Scientist: The target is an ABM domain-containing protein from Comamonadaceae, possibly just one domain of it, and the binder is an antibody Fv.

Target: MRAVMVRYRVKPEMAAENERLVRAVYAELQAVKPAGLSYQTHKLADGVSFVHVAMYGDGVLESPLPGLTAFKAFTADIKARCDELPVTQELQPIGFFSSLS

Starting binder: VH: DVQLQESGPSLVKPSQTLSLTCSVTGDSISHNQWSWIRKFPGNRLEYMGFVSRSGNTEYNPSLKSRISITRDTSKNQYYLDLNSVTTEDTATYYCANFFLEYWGQGTLVTVSA VL: DIVLTQSPATLSVTPGNSVSLSCRASQSIKLVLHWYQQKSHESPRLLIKYAKTLESGIPSRFSGSGSGTDFTLSINSVETEDFGMYFCQQTYESPDTFGGGTKLEIK

Modelled complex:
Amino acid sequence: MRAVMVRYRVKPEMAAENERLVRAVYAELQAVKPAGLSYQTHKLADGVSFVHVAMYGDGVLESPLPGLTAFKAFTADIKARCDELPVTQELQPIGFFSSLS
Amino acid sequence: DVQLQESGPSLVKPSQTLSLTCSVTGDSISHNQWSWIRKFPGNRLEYMGFVSRSGNTEYNPSLKSRISITRDTSKNQYYLDLNSVTTEDTATYYCANFFLEYWGQGTLVTVSA
Amino acid sequence: DIVLTQSPATLSVTPGNSVSLSCRASQSIKLVLHWYQQKSHESPRLLIKYAKTLESGIPSRFSGSGSGTDFTLSINSVETEDFGMYFCQQTYESPDTFGGGTKLEIK
């Protein structure tokens, strides 16, 4: 199992648009339900910084995210939306727990 | 509310370039991504492509060598150019946002000698 | 390309009756299918996203069902303003494609 974190900050006038694009990704994820993916996105308290965490199960060699039409829309001009460009960081998973229903 | 309106010639000769304008009101085109779609006689719809907020484009492969989608943020307009048209390009052309949630009224373009 | 086949091509109905319109995909598209209505001399109108999610402002008599390759748009108690063309669209795999449409007309 492997994990990746991406963090970026958008221009204030682009925050609503970035969030709309991310919500469209989650709508498509609910429709596709790709196997072996855990994915979450959080907006930080400053209202303009975003953190994405993806976890991939063993045997998932390539992320299913680029195959989503809504992800294409989200990534098409992400650098142009940002004041601080996306930084990708590989993570070592240590634990995972959820009892949200 | 956001509104879209197509404009351009209704008649284009074969081998010429079909050029259309989409005028957007109610929001800045720099806030969204924008698409072109066409409907042929007989009700077949075809997604043509889009332009992103930063000007990046992606086109239907069937049109890739002939299509160009551009924009002018100062006029709040985006454009379709389709090169080397034939009678098979006769269609009603629509502009819309990326997710096709709201559309223009459409404009019929006939390609005829 | 993914082909969407809509049937029937034309459906005649008396207002007040219920109808179902079919869309079949040439391969599985999971739930990534959308429905549009186009009335005469109007632009298309999005009704349903992701097979089942009704768009804001669309009457509750419209509903969608299905997954994989077989999808249905249902209209419970058809009203006179419902007559027109209905199209399905997939955005699961590029290029995006549309069905050929079903014409809903008054009997």

Where is the site?

Colleague: On an alanine-rich helical surface dotted with charged residues. Every structure and outcome here is computed rather than measured. H: and L: mark the binder's heavy and light chains, target residues have no prefix, and numbering is sequential along each chain. Each variant is compared with the reference, the best design so far.

Scientist: Is L:Y92V likely to make the binder stickier?

Colleague: No, it is predicted to be less sticky. The CDR-L3 tyrosine rests against V32, while valine makes no lasting contact, probably because it is too short.

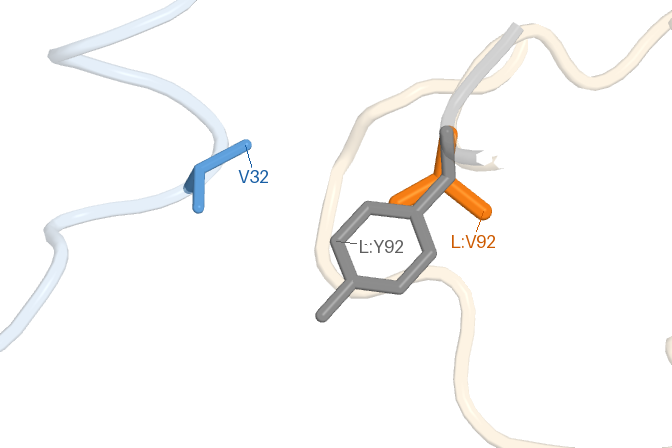
L:Y92V near V32, with the old side chain gray, the new one orange and target residues blue. The close-ups each come from a single predicted structure, whose polar contacts are dashed; some don't hold up in repeat predictions, and the text doesn't count them.

Scientist: True or false: the H:Q33L variant binds less tightly than the reference.

Colleague: False; predicted binding is tighter. This CDR-H1 position gives up a hydrogen bond to the A73 backbone but still packs there, and leucine plausibly suits that nonpolar surface. Elsewhere, L:S94 gains a hydrogen bond to K72 and H:R53 leaves M14. This becomes the reference.

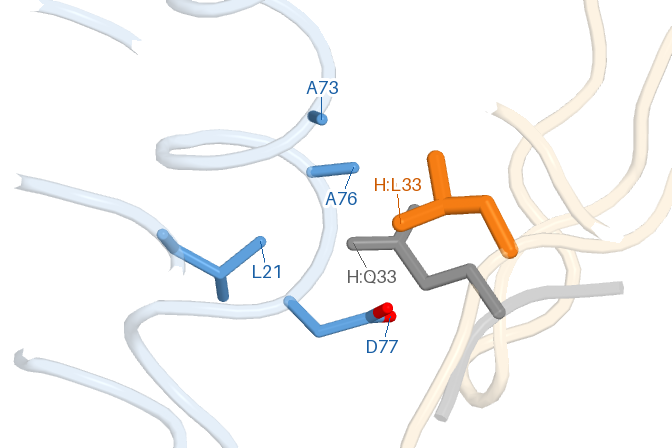
H:Q33L with L21, A73, A76 and D77.

Scientist: Would L:Y50R tighten or loosen the grip?

Colleague: Loosen it, the predictions say. The CDR-L2 tyrosine lies across A27, E28 and A31. Arginine keeps only the alanines and forms no salt bridge with E28, so a flat ring seems more useful than a charge.

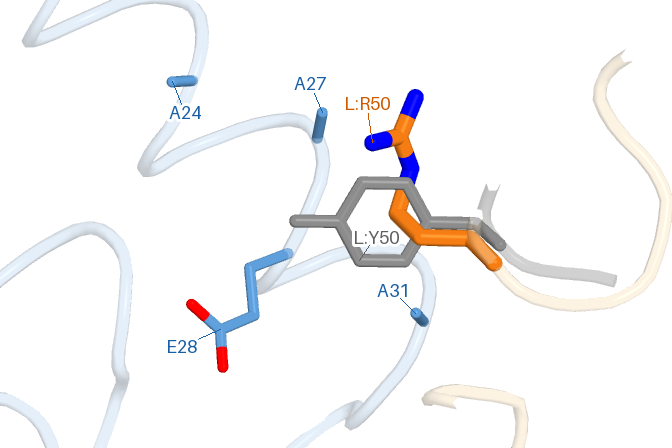
L:Y50R with A24, A27, E28 and A31.

Scientist: I'm curious whether L:Y50H with L:T91H leaves the target more firmly bound.

Colleague: No, far less firmly in the model. In the reference, L:Y50 covers its patch while L:T91, in CDR-L3, packs on T69 and hydrogen-bonds to it through the binder's backbone. The variant has no reliable pose, and neither histidine can be blamed alone.

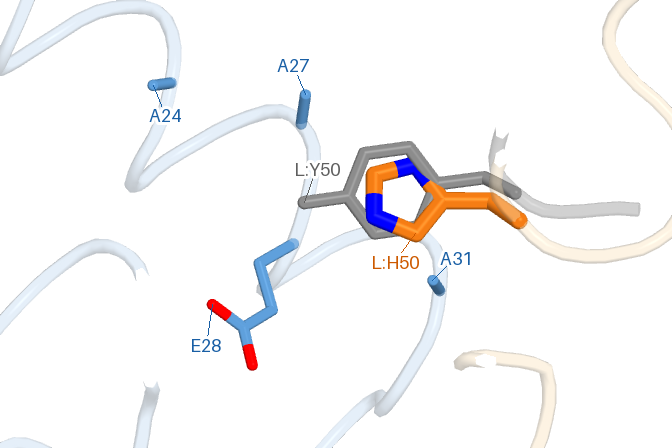
L:Y50H, from the double substitution, with A24, A27, E28 and A31.

Scientist: Does H:S52L enhance binding?

Colleague: No, it reduces predicted binding. The CDR-H2 serine hydrogen-bonds to D77, whereas leucine packs on A76. H:N56 loses its bond to the A76 backbone and H:F99 leaves A70. H:R53 gains salt bridges to E17 and D77, but trades a like-charged neighbor, K11, for another, R81. The larger side chain may unsettle the loop.

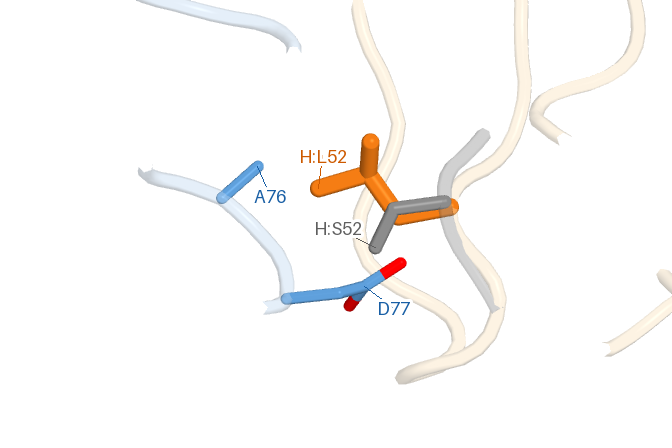
H:S52L with A76 and D77.

Scientist: Is H:H31F likely to make it stickier?

Colleague: Yes, likely stickier, and it becomes the reference. The CDR-H1 histidine packs on M14, while phenylalanine only grazes E17. H:N32 loses a hydrogen bond to R20, and H:R53 no longer sits near K11. Less repulsion might help, but the contacts don't really explain the gain.

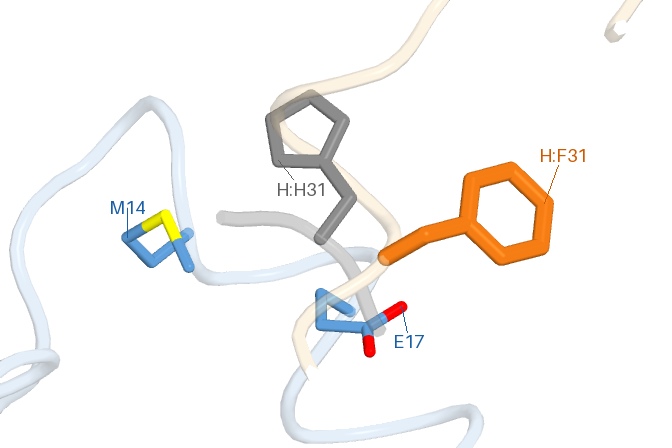
H:H31F with M14 and E17.

Scientist: True or false: L:L31I binds less tightly than the reference.

Colleague: True, predicted binding is far weaker. Both residues pack on the target's A31, but isoleucine loses CDR-L1's backbone-to-backbone hydrogen bond with it. Branching close to the backbone may hinder that approach. New packing of H:F31 on M14 and H:L33 on A76 does not compensate.

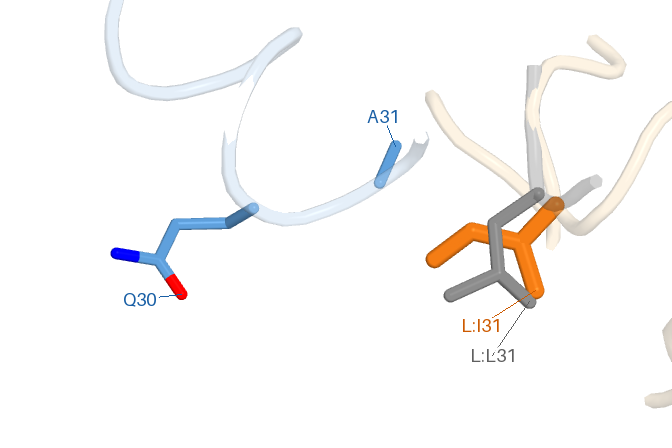
L:L31I with Q30 and A31.

Scientist: Would H:F98L tighten or loosen the grip?

Colleague: Loosen it greatly, by prediction. The CDR-H3 phenylalanine sits against T69 and A73, and with leucine no dependable pose emerges. The ring's size and shape probably matter beyond being nonpolar.

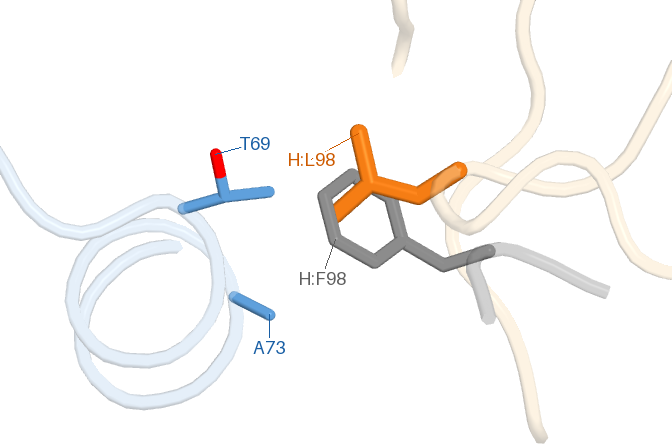
H:F98L with T69 and A73.

Scientist: Does L:V32F hold the target more firmly?

Colleague: No, it is modelled to hold far less firmly. This CDR-L1 valine only brushes the target's E28, A31 and V32, yet phenylalanine leaves the complex without a trustworthy pose. There may be no room for a ring.

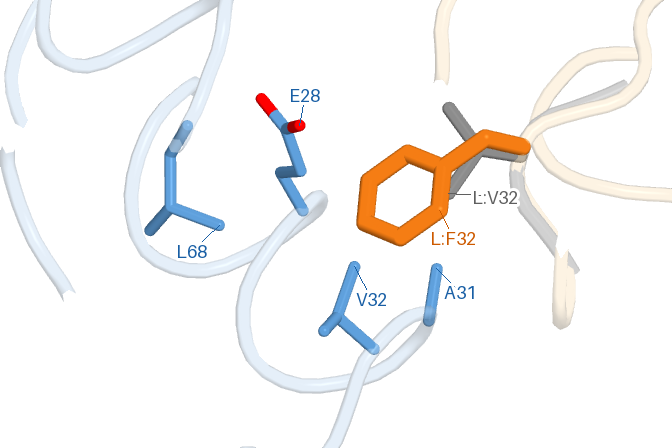
L:L31's neighbor substitution L:V32F, laid onto the earlier design's pose, with E28, A31, V32 and L68.

Scientist: Does L:L31A with L:D96L enhance binding?

Colleague: Yes, it enhances predicted binding, and both are carried forward. Alanine keeps the packing and backbone bond with the target's A31. In CDR-L3, an aspartate with no steady contact becomes a leucine that lightly touches T69. Less bulk or the lost charge could help, but their effects can't be separated.

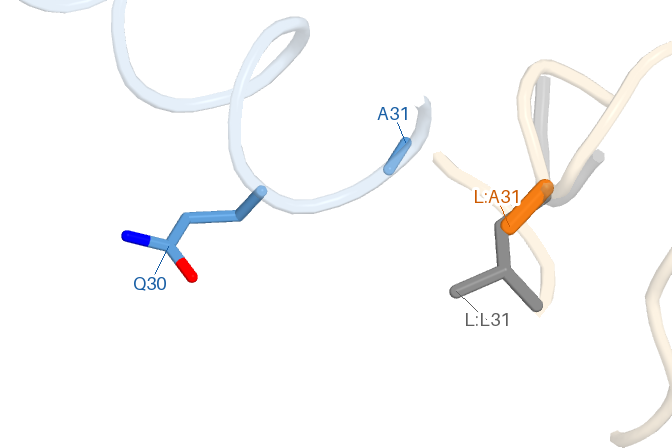
L:L31A, from the double substitution, with Q30 and A31.

Scientist: Is L:Y92H likely to make it stickier?

Colleague: No, likely unchanged, so the reference stays. Packing on V32 gives way to glancing contacts with V32, G67 and T69. Unlike valine, the smaller ring apparently still reaches far enough.

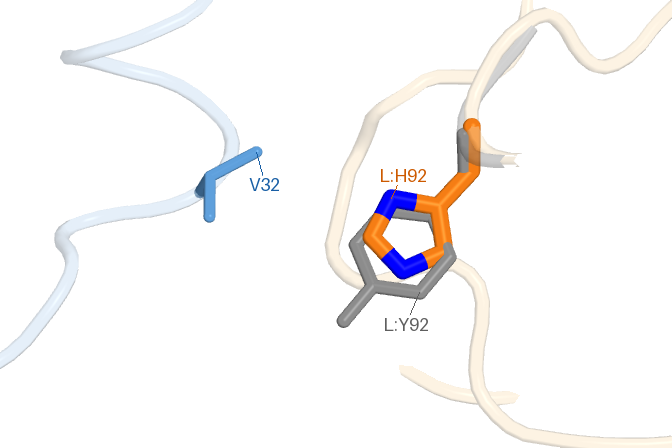
L:Y92H with V32.

Scientist: True or false: H:F99M binds less tightly than the reference.

Colleague: True, according to the prediction. This CDR-H3 phenylalanine nestles among L21, A24, A70 and A73, while methionine keeps no steady contact. A rigid ring probably fills that nonpolar patch better than a flexible chain.

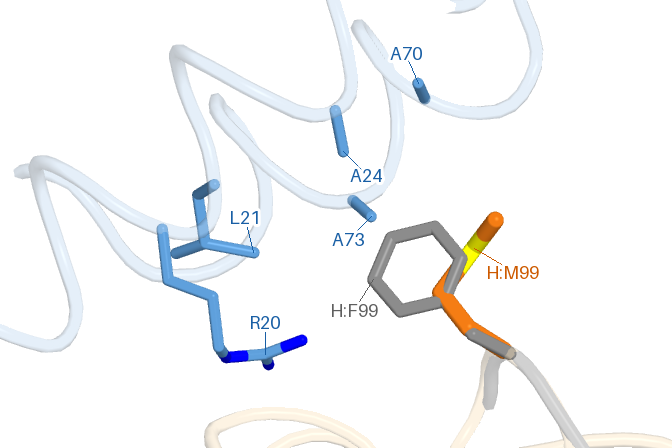
H:F99M with R20, L21, A24, A70 and A73.

Scientist: Would H:S52N tighten or loosen the grip?

Colleague: Loosen it sharply, in the model. Asparagine presses against A76 and D77 without serine's hydrogen bond. The bonds from H:N56 to A76 and L:S94 to K72 also go, while H:R53 packs on D77 and nears K11 again. Polar and nonpolar replacements both lose, suggesting that serine's small size matters along with its hydroxyl.

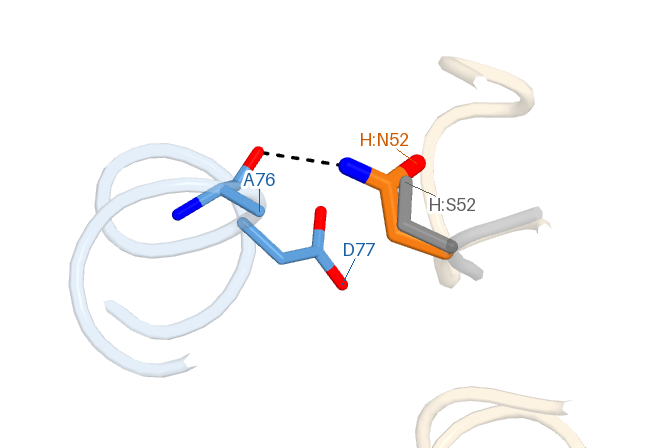
H:S52N with A76 and D77.

Scientist: I'm curious whether H:F31L leaves the target more firmly bound.

Colleague: No, about as firmly by prediction, and phenylalanine stays. Leucine skims E17 and R20, where phenylalanine skims E17 alone. A ring seems unnecessary at so light a contact.

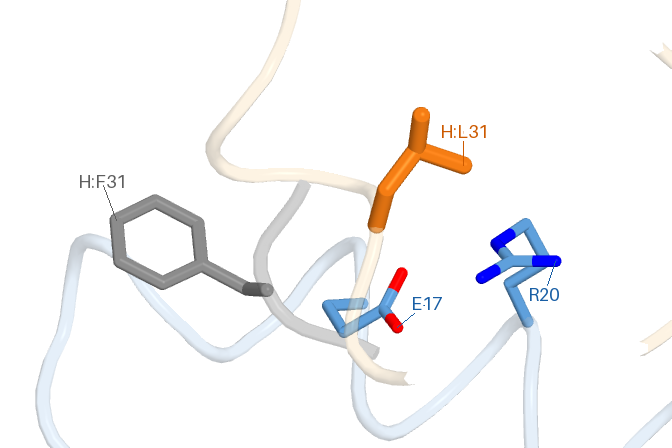
H:F31L with E17 and R20, the old binder laid onto the new pose.

Scientist: Does L:Y92F enhance binding?

Colleague: No, predicted binding is essentially unaltered, and tyrosine stays. Phenylalanine also packs on V32, and H:N56 gains a hydrogen bond to D77 without evident benefit. The tyrosine hydroxyl looks dispensable.

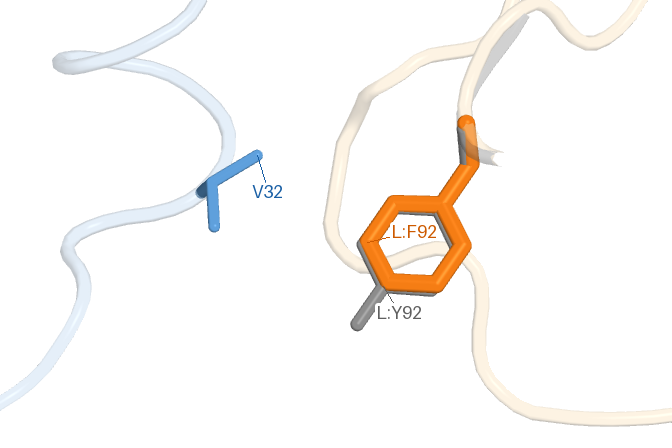
L:Y92F with V32.

Scientist: Is L:T91K likely to make it stickier?

Colleague: No, it is predicted to be far less sticky. The backbone hydrogen bond to T69 survives, but the packing goes. A long, charged side chain probably fits poorly where compact threonine sits.

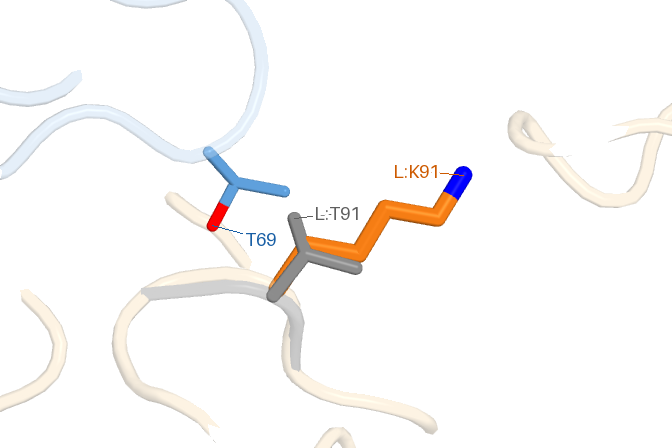
L:T91K with T69.

Scientist: True or false: L:A31F binds less tightly than the reference.

Colleague: True, computed binding is weaker. Both the backbone bond and the packing on the target's A31 remain, so the contacts don't explain the loss.

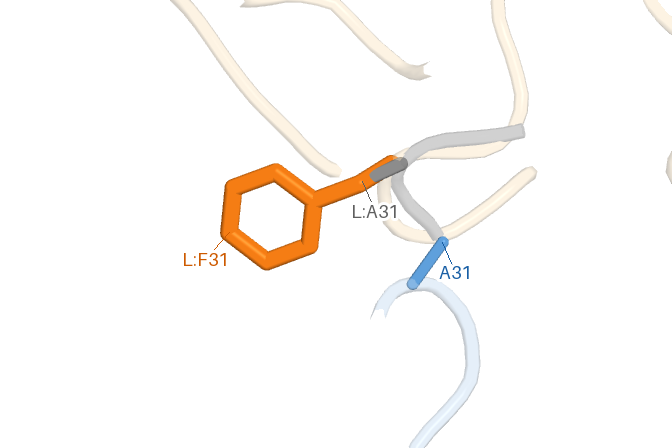
L:A31F with the target's A31.

Scientist: Which design is best overall?

Colleague: The one carrying H:Q33L, H:H31F, L:L31A and L:D96L. It has a confidently modelled interface and is predicted to bind far better than the start.

Final binder: VH: DVQLQESGPSLVKPSQTLSLTCSVTGDSISFNLWSWIRKFPGNRLEYMGFVSRSGNTEYNPSLKSRISITRDTSKNQYYLDLNSVTTEDTATYYCANFFLEYWGQGTLVTVSA VL: DIVLTQSPATLSVTPGNSVSLSCRASQSIKAVLHWYQQKSHESPRLLIKYAKTLESGIPSRFSGSGSGTDFTLSINSVETEDFGMYFCQQTYESPLTFGGGTKLEIK

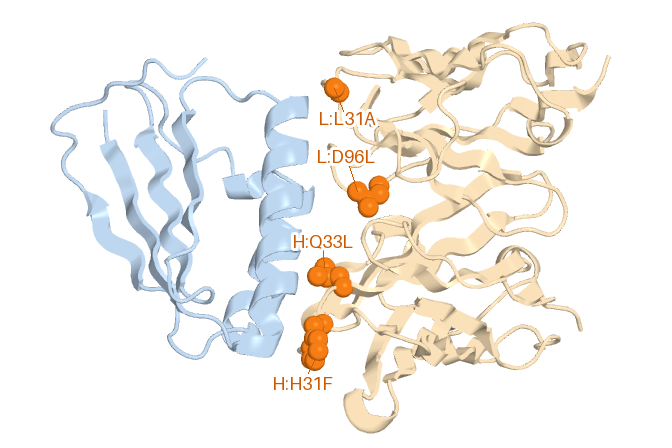
The whole final complex, with the target pale blue, the binder pale orange and side chains that differ from the start as orange spheres.

Scientist: So what does this target want from a binder?

Colleague: The predictions favor nonpolar cover for its alanine-rich helices: phenylalanine at H:98 on T69 and A73, phenylalanine at H:99 among L21, A24, A70 and A73, leucine at H:33 on A73 and A76, and tyrosine at L:50 across A27, E28 and A31. L:92 needs a ring near V32, while H:31 accepts phenylalanine or leucine.

They favor compact residues at close approaches: serine at H:52 bonding to D77, threonine at L:91 against T69, valine at L:32, and alanine at L:31, which arrives together with leucine at L:96. Salt bridges from H:E58 to K72 and H:E101 to R20 complete the modelled interface, though no variant tests them.

What they disfavor is extra bulk at those close positions, isoleucine at L:31, long positive side chains at L:50 or L:91, and trading the CDR-H3 rings for leucine or methionine.